The target is chloroplastic 6-phosphogluconolactonase 3 from Pentapetalae.

Target sequence: MLVGMGPDGHIASLFPGHPLLKENQKWVAHITDSPKPPPERITFTFPVINSSAYIALVVCGAGKASVVQAALGTNRNSEVFPVQMVSPEGELRWFLDKDAASKL

Starting binder sequence: SKHINPAAIHIVMMVIQEIQEMGSAKFLKKYAKAVAKNINKLPLNSSAKEVLKAFKAALKELKDDDDPEVKKMLKKMDAFLKKAEKMVDSS

Predicted starting complex, target first:
């Protein structure tokens, strides 16, 4: 599965601080209070994402570099960003361009 | 012990991505409500056929909508679900 990431570390429509990050029973969620337009979205949940055998995170642009460093850098990271909660059954790979990797 | 069916996951991801790629906020709002109602009744170990049936049932809830944009998107989603059904039937 190919998944993008926002500059705030969100994946799909699973945004930082949103109660949906804790959802463990549902396949999908209808979001009506998205912090970015449009306010209404549909997303698959972490149970669905993390049951995948393979996830490829495709992350491009300098606006992502801080989150990439937080997720992949040399430090202990607290669980802050939704992208850090991605834990597939099999393999997780990151595909970065030069700008997204600029702080590694 | 509890395993989510990989084929069911694939169908869910395909349909959710297609809803977003269709680019209609009006259709997304109406279909998302119906999808959440129909699919989240299914246990997470449901089959791909059961999940696909739930997406079709959600689409049927919109059959009487008079908005031309919704009618157009309904036809596109119906065609997409028919393709997904062929994938399920061939496995």
């Amino acid at each position: 599965m190919l998944v993008g990431m926002g500059p705030d570390g969100h994946i799909a429509s699973l945004f930082p601080g949103h109660p949906l990050l804790k959802e463990n029973q549902k396949w999908v969620a209808h979001i009506t209070d998205s912090p970015k337009p449009p306010p209404e979205r549909i997303t698959f949940t972490f149970p669905v994402i993390n049951s995948s055998a393979y996830i490829a995170l495709v992350v491009c642009g300098a606006g992502k570099a801080s989150v990439v460093q937080a997720a992949l850098g040399t430090n202990r990271n607290s669980e802050v960003f939704p992208v850090q909660m991605v834990s597939p059954e099999g393999e997780l790979r990151w595909f970065l361009d030069k700008d997204a990797a600029s702080k590694l | 012990s509890k395993h989510i069916n990989p084929a069911a996951i694939h169908i869910v991801m395909m349909v959710i991505q297609e809803i977003q790629e269709m680019g209609s906020a009006k259709f997304l709002k109406k279909y998302a409500k119906a999808v959440a109602k129909n699919i989240n009744k299914l246990p997470l170990n449901s089959s791909a056929k059961e999940v696909l049936k739930a997406f079709k049932a959600a689409l049927k809830e919109l059959k009487d909508d008079d908005d031309p944009e919704v009618k157009k998107m309904l036809k596109k989603m119906d065609a997409f679900l028919k393709k997904a059904e062929k994938m399920v039937d061939s496995s």

All structures and binding outcomes here are computed predictions, with no measurements behind them.

## Round 1: I16V

Binder I16, in helix 1, packs against target strand residues V28, I42, T43 and F44. Carrying I16V, the modelled complex appears more stable than the starting one, so the mutation is kept. Valine gives up V28 but holds the other three, suggesting that a smaller branched side chain fits this spot more comfortably.

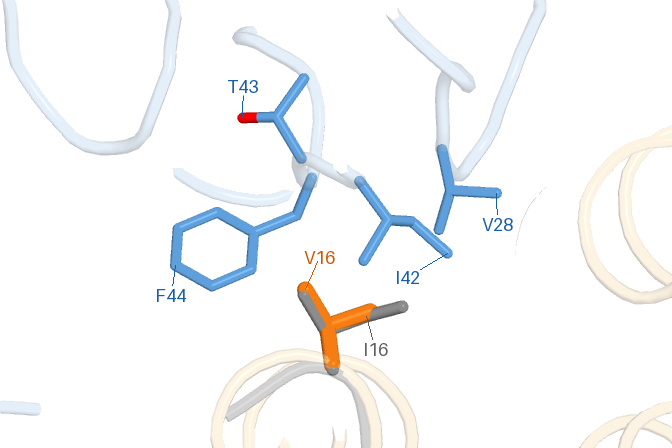
I16V beside target V28, I42, T43 and F44, with the old side chain gray, the new one orange and target residues blue. In every panel, a dashed line is a polar contact in that particular model; the text goes by what most predictions agree on, which may be fewer bonds.

## Round 2: I4V, L28M, L42Q

Binder I4 touches target W27, P47 and S51, L28 touches E40 and R41, and the L42 backbone hydrogen-bonds to W27. With all three mutated, predicted binding appears diminished relative to the best design so far. V4 loses target P47, M28 trades E40 for I42, and the backbone bond survives. Altered packing may be responsible, but no mutation can be singled out.

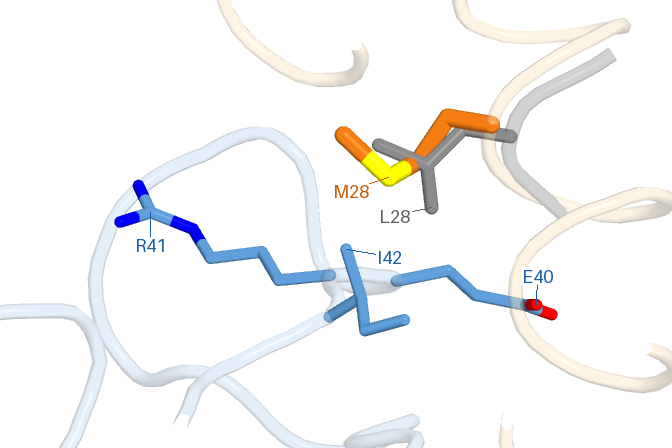
L28M with target E40, R41 and I42.

## Round 3: A32E

Binder A32, in helix 2, sits against target H30 and I42. In this model, A32E appears to leave the binder far worse at binding. Glutamate adds a hydrogen bond to H30, but binder Q20 and L28 lose contacts. Crowding and partial burial of a charge probably cost more than the bond returns.

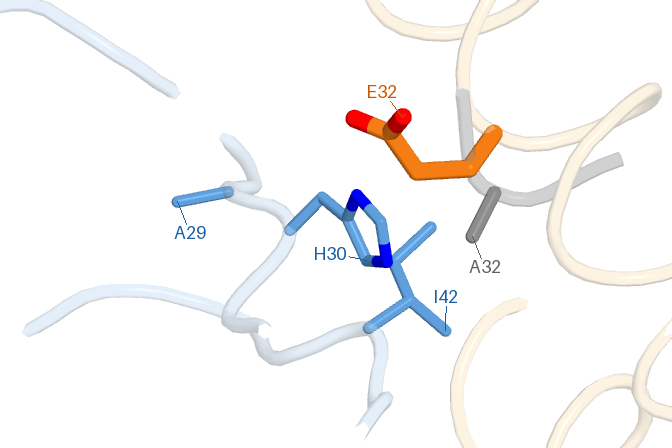
A32E with target A29, H30 and I42.

## Round 4: V16Y, Q17F

Binder V16 rests on target I42, T43 and F44, while Q17 grazes M1, L2 and F44. All told, the V16Y/Q17F variant is predicted to bind much more weakly. Y16 loses target T43, and F17 finds no lasting partner. Tyrosine may be too bulky where valine fits, though either mutation could contribute.

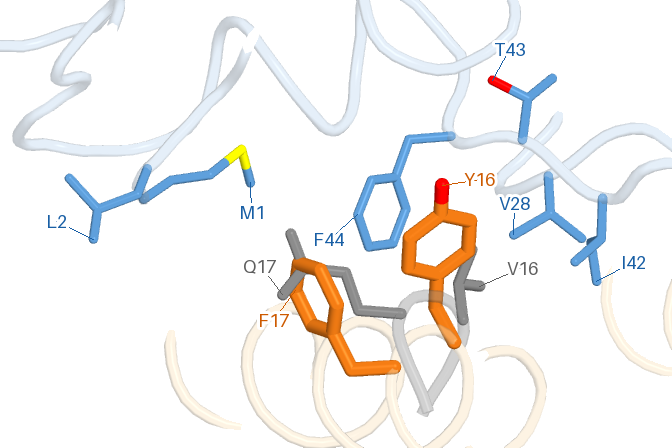
V16Y and Q17F with target M1, L2, V28, I42, T43 and F44.

## Round 5: Q20F, L28P, A36P

Binder Q20 touches target I42, L28 meets E40 and R41, and A36 just brushes V28 and H30. Carrying these mutations, the modelled complex appears less stable than the best design so far. P36 packs against target V28 and H30, but F20 and P28 fall out of steady contact. Two prolines may also strain helix 2.

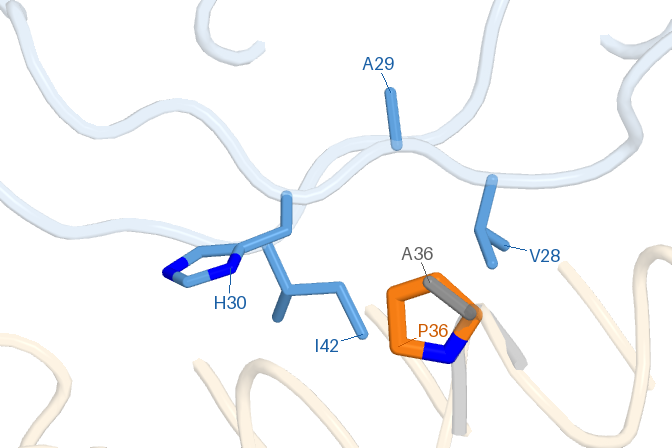
A36P with target V28, A29, H30 and I42.

## Round 6: A36F

Binder A36, in helix 2, lies at the edge of contact with target V28 and H30. In the presence of A36F, predicted binding appears sharply diminished. No reliable placement of the binder emerges, so new contacts cannot be read. The gap is probably too small for an aromatic ring.

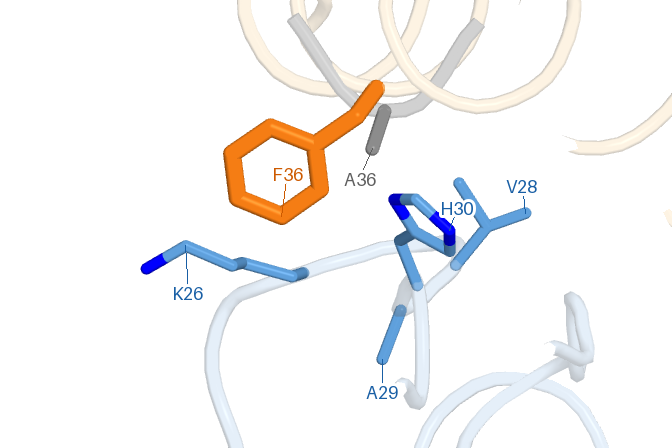
A36F with target K26, V28, A29 and H30.

## Round 7: I4L, Q20Y, V51R

Binder I4 contacts target W27, P47 and S51, Q20 contacts I42, and V51, in helix 3, contacts W27. In this model, the trio appears to leave the binder worse at binding. Y20 hydrogen-bonds to the target I42 backbone and R51 retains W27, but L4 loses P47. Binder M13, V16 and I19 also shed contacts, hinting that helix 1 sits less well.

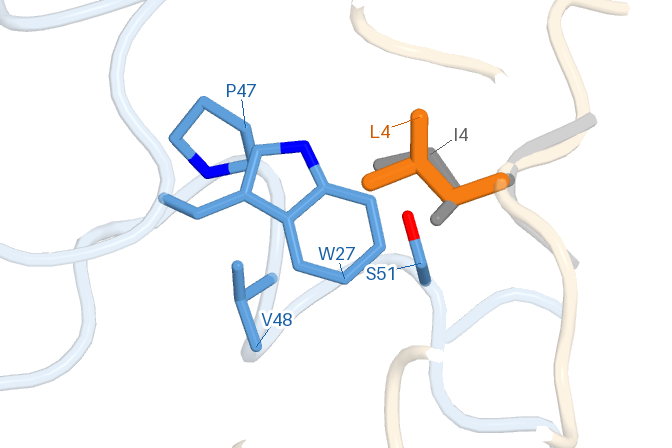
I4L with target W27, P47, V48 and S51.

## Round 8: M13W, A32T, N40Y

Binder M13 packs against target M1, F44 and V48, and A32 against H30 and I42. Binder N40 touches target K26 and hydrogen-bonds to the backbone of W27 and V28. All told, this variant is expected to bind far more weakly. W13 loses target V48, T32 loses H30, and Y40 keeps only K26. Losing the asparagine's backbone bonds is one plausible cause among several.

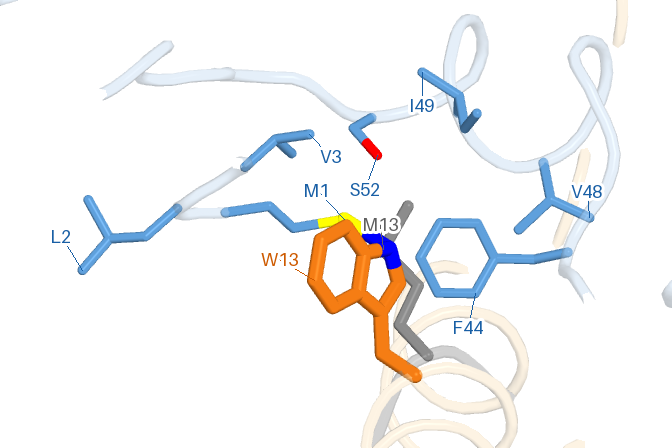
M13W with target M1, L2, V3, F44, V48, I49 and S52.

## Round 9: I19Y, Q20V, P43V

Binder I19 and Q20 both lean on target I42, and loop residue P43 skims W27. Carrying the three mutations, the modelled complex appears much less stable than the best design so far. Y19 adds target R41, V20 disengages, and V43 stays marginal. Binder L28 loses both its partners, so tyrosine may be displacing helix 2.

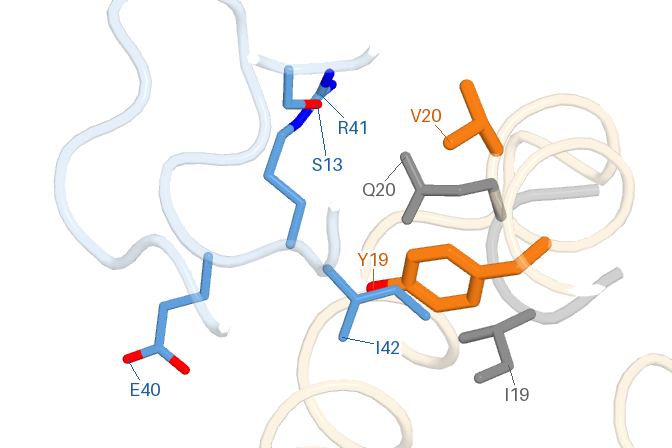
I19Y and Q20V with target S13, E40, R41 and I42.

## Round 10: I39K

Binder I39, in helix 2, packs against target W27 and V28. In the presence of I39K, predicted binding appears greatly diminished. The complex has no dependable pose, probably because a charged amine is poorly accommodated against this hydrophobic patch.

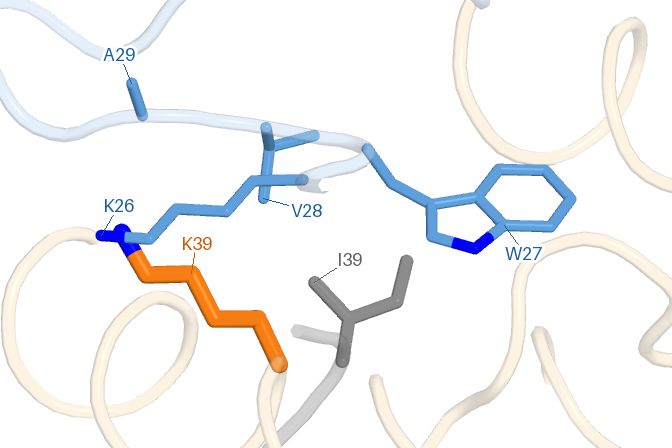
I39K with target K26, W27, V28 and A29.

## Round 11: L28I

Binder L28, in helix 2, lies against target E40 and R41. In this model, L28I appears to leave the binder about as good at binding as before, and is not kept. Isoleucine holds both contacts, and binder Q20 gains a hydrogen bond to the target I42 backbone. The two similarly sized hydrophobic residues seem interchangeable here.

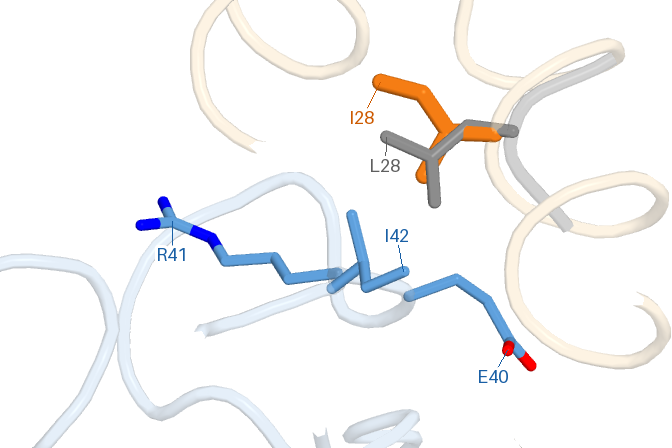
L28I with target E40, R41 and I42.

## Round 12: A8L, V16N

In helix 1, binder A8 touches target W27, and V16 touches I42, T43 and F44. All told, the A8L/V16N variant is predicted to bind far more weakly. Its placement on the target is uncertain. Leucine may crowd the tryptophan, or asparagine may bury an unsatisfied amide.

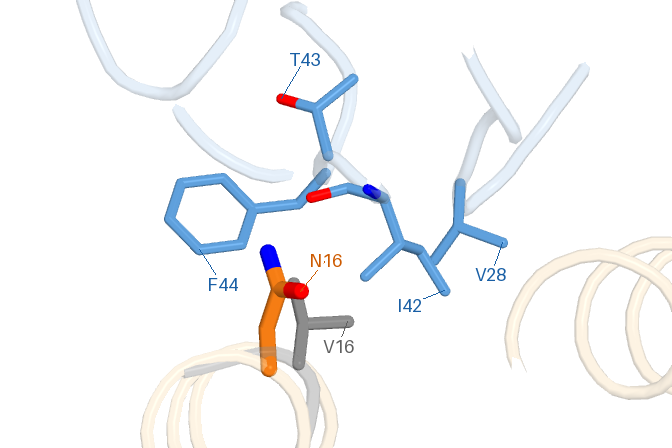
V16N with target V28, I42, T43 and F44, the variant overlaid on the earlier design's pose.

## Round 13: I39V, L44F

Binder I39 meets target W27 and V28, and loop residue L44 meets Q25 and W27. Carrying I39V and L44F, the modelled complex appears more stable than the best design so far, and both are kept. V39 retains only target W27, while the new phenylalanine spreads across Q25, K26, W27 and P47. Binder Q20 also hydrogen-bonds to the target I42 backbone. Broader packing may help, though neither mutation is tested alone.

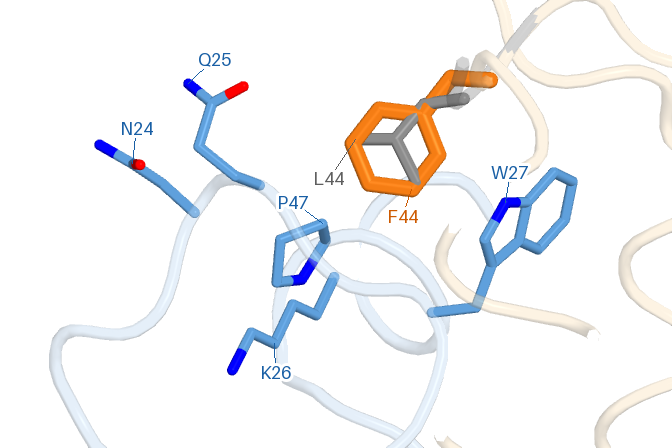
L44F with target N24, Q25, K26, W27 and P47.

## Round 14: K2N, A36V, F44K

Binder K2 has no stable contact, A36 grazes target V28, and binder F44 covers Q25, K26, W27 and P47. In the presence of these mutations, predicted binding appears enhanced, and all three carry forward. N2 remains unengaged, V36 packs against target V28, A29 and H30, and K44 touches W27 while hydrogen-bonding to the Q25 backbone. Valine plausibly fills a gap too small for phenylalanine, but the credit cannot be divided.

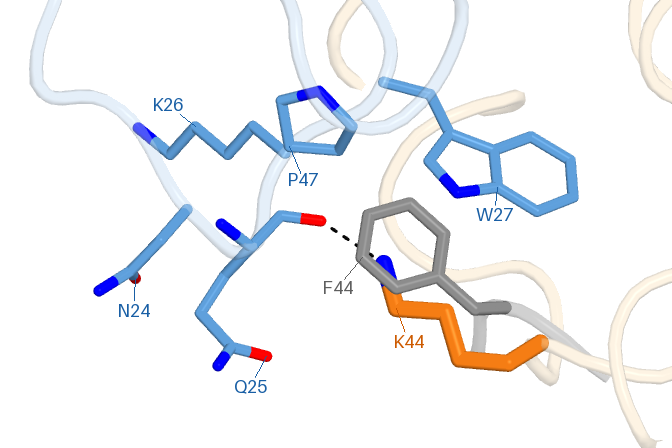
F44K with target N24, Q25, K26, W27 and P47.

## Round 15: Q17E

Binder Q17 now packs against target M1 and F44 and hydrogen-bonds to the L2 backbone. In this model, Q17E appears to leave the binder worse at binding. Glutamate keeps none of these contacts, perhaps because it is charged and lacks the amide's hydrogen-bond donor.

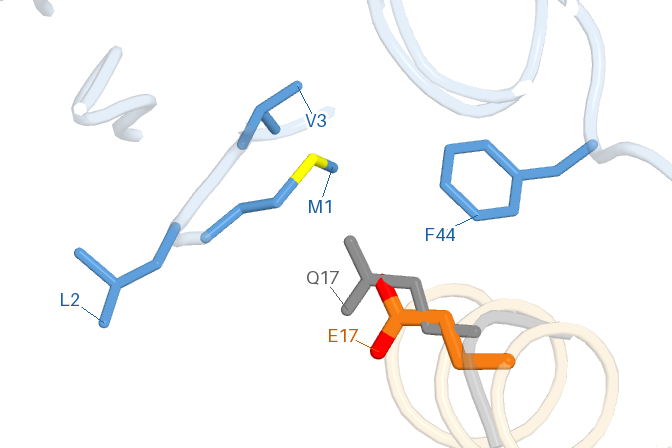
Q17E with target M1, L2, V3 and F44.

## Round 16: K33D

Binder K33, in helix 2, rests against target H30. All told, the K33D variant is expected to bind about as well as the best design so far, and is not kept. Aspartate replaces the packing with a hydrogen bond to H30, apparently an even trade.

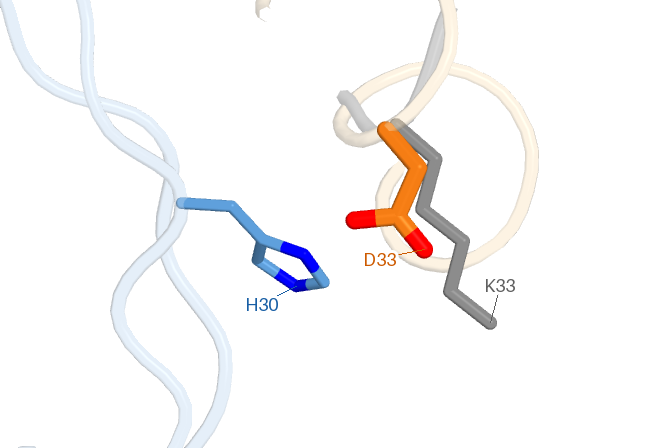
K33D with target H30.

## Round 17: M13Q, L28T

Binder M13 reaches target M1, F44, V48 and I55, and L28 spans E40, R41 and I42. Carrying M13Q and L28T, the modelled complex appears less stable than the best design so far. Q13 gains a hydrogen bond to the target L2 backbone but loses V48 and I55, and T28 keeps only R41. The bond probably cannot repay the lost hydrophobic packing.

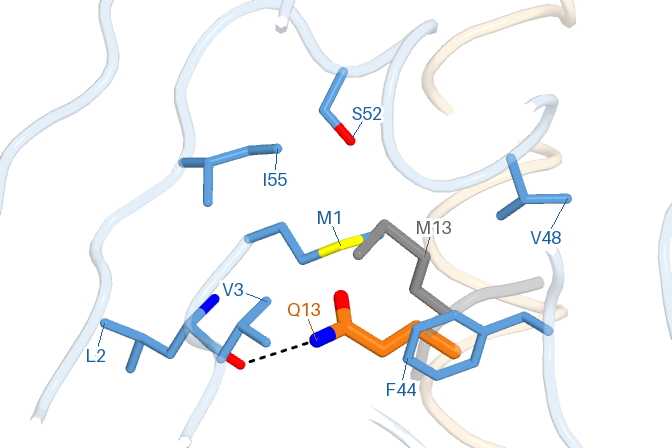
M13Q with target M1, L2, V3, F44, V48, S52 and I55.

## What the target wants

The best design overall comes from round 14 and differs from the start by K2N, I16V, A36V, I39V and L44K. It is predicted to bind far better, with a confidently modelled interface.

Final binder sequence: SNHINPAAIHIVMMVVQEIQEMGSAKFLKKYAKAVVKNVNKLPKNSSAKEVLKAFKAALKELKDDDDPEVKKMLKKMDAFLKKAEKMVDSS

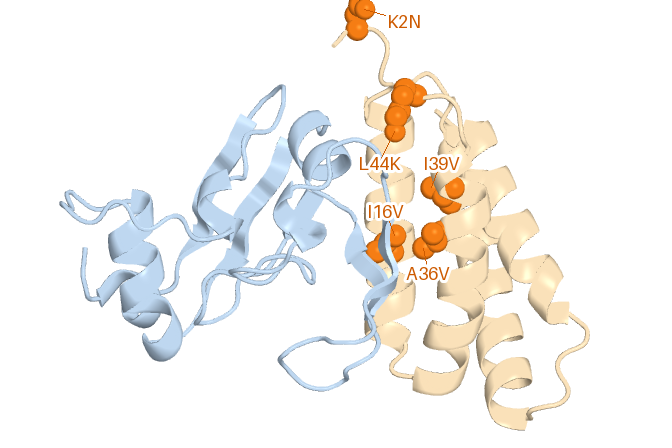
The final complex, with the target pale blue, the binder pale orange and side chains that differ from the start as orange spheres.

The predictions favor closely fitted hydrophobic side chains on two helices. In helix 1, binder I9 and V12 cover target W27 and V48, M13 reaches the patch around F44, and V16 and I19 meet I42. In helix 2, they favor leucine or isoleucine at binder position 28, alanine at 32 and, with less direct evidence, valine at 36 and 39.

Around this core, binder amides Q17, Q20 and N40 hydrogen-bond to the target backbone. Binder position 33 tolerates either charge, and phenylalanine and lysine at 44 both appear in improved designs.

The predictions argue against charge at binder positions 17, 32 and 39 and an aromatic ring at 36. From combined mutations only, they also discourage aromatic or polar replacements at 13 and 16, and prolines in helix 2. A new hydrogen bond does not appear to be worth disrupted packing.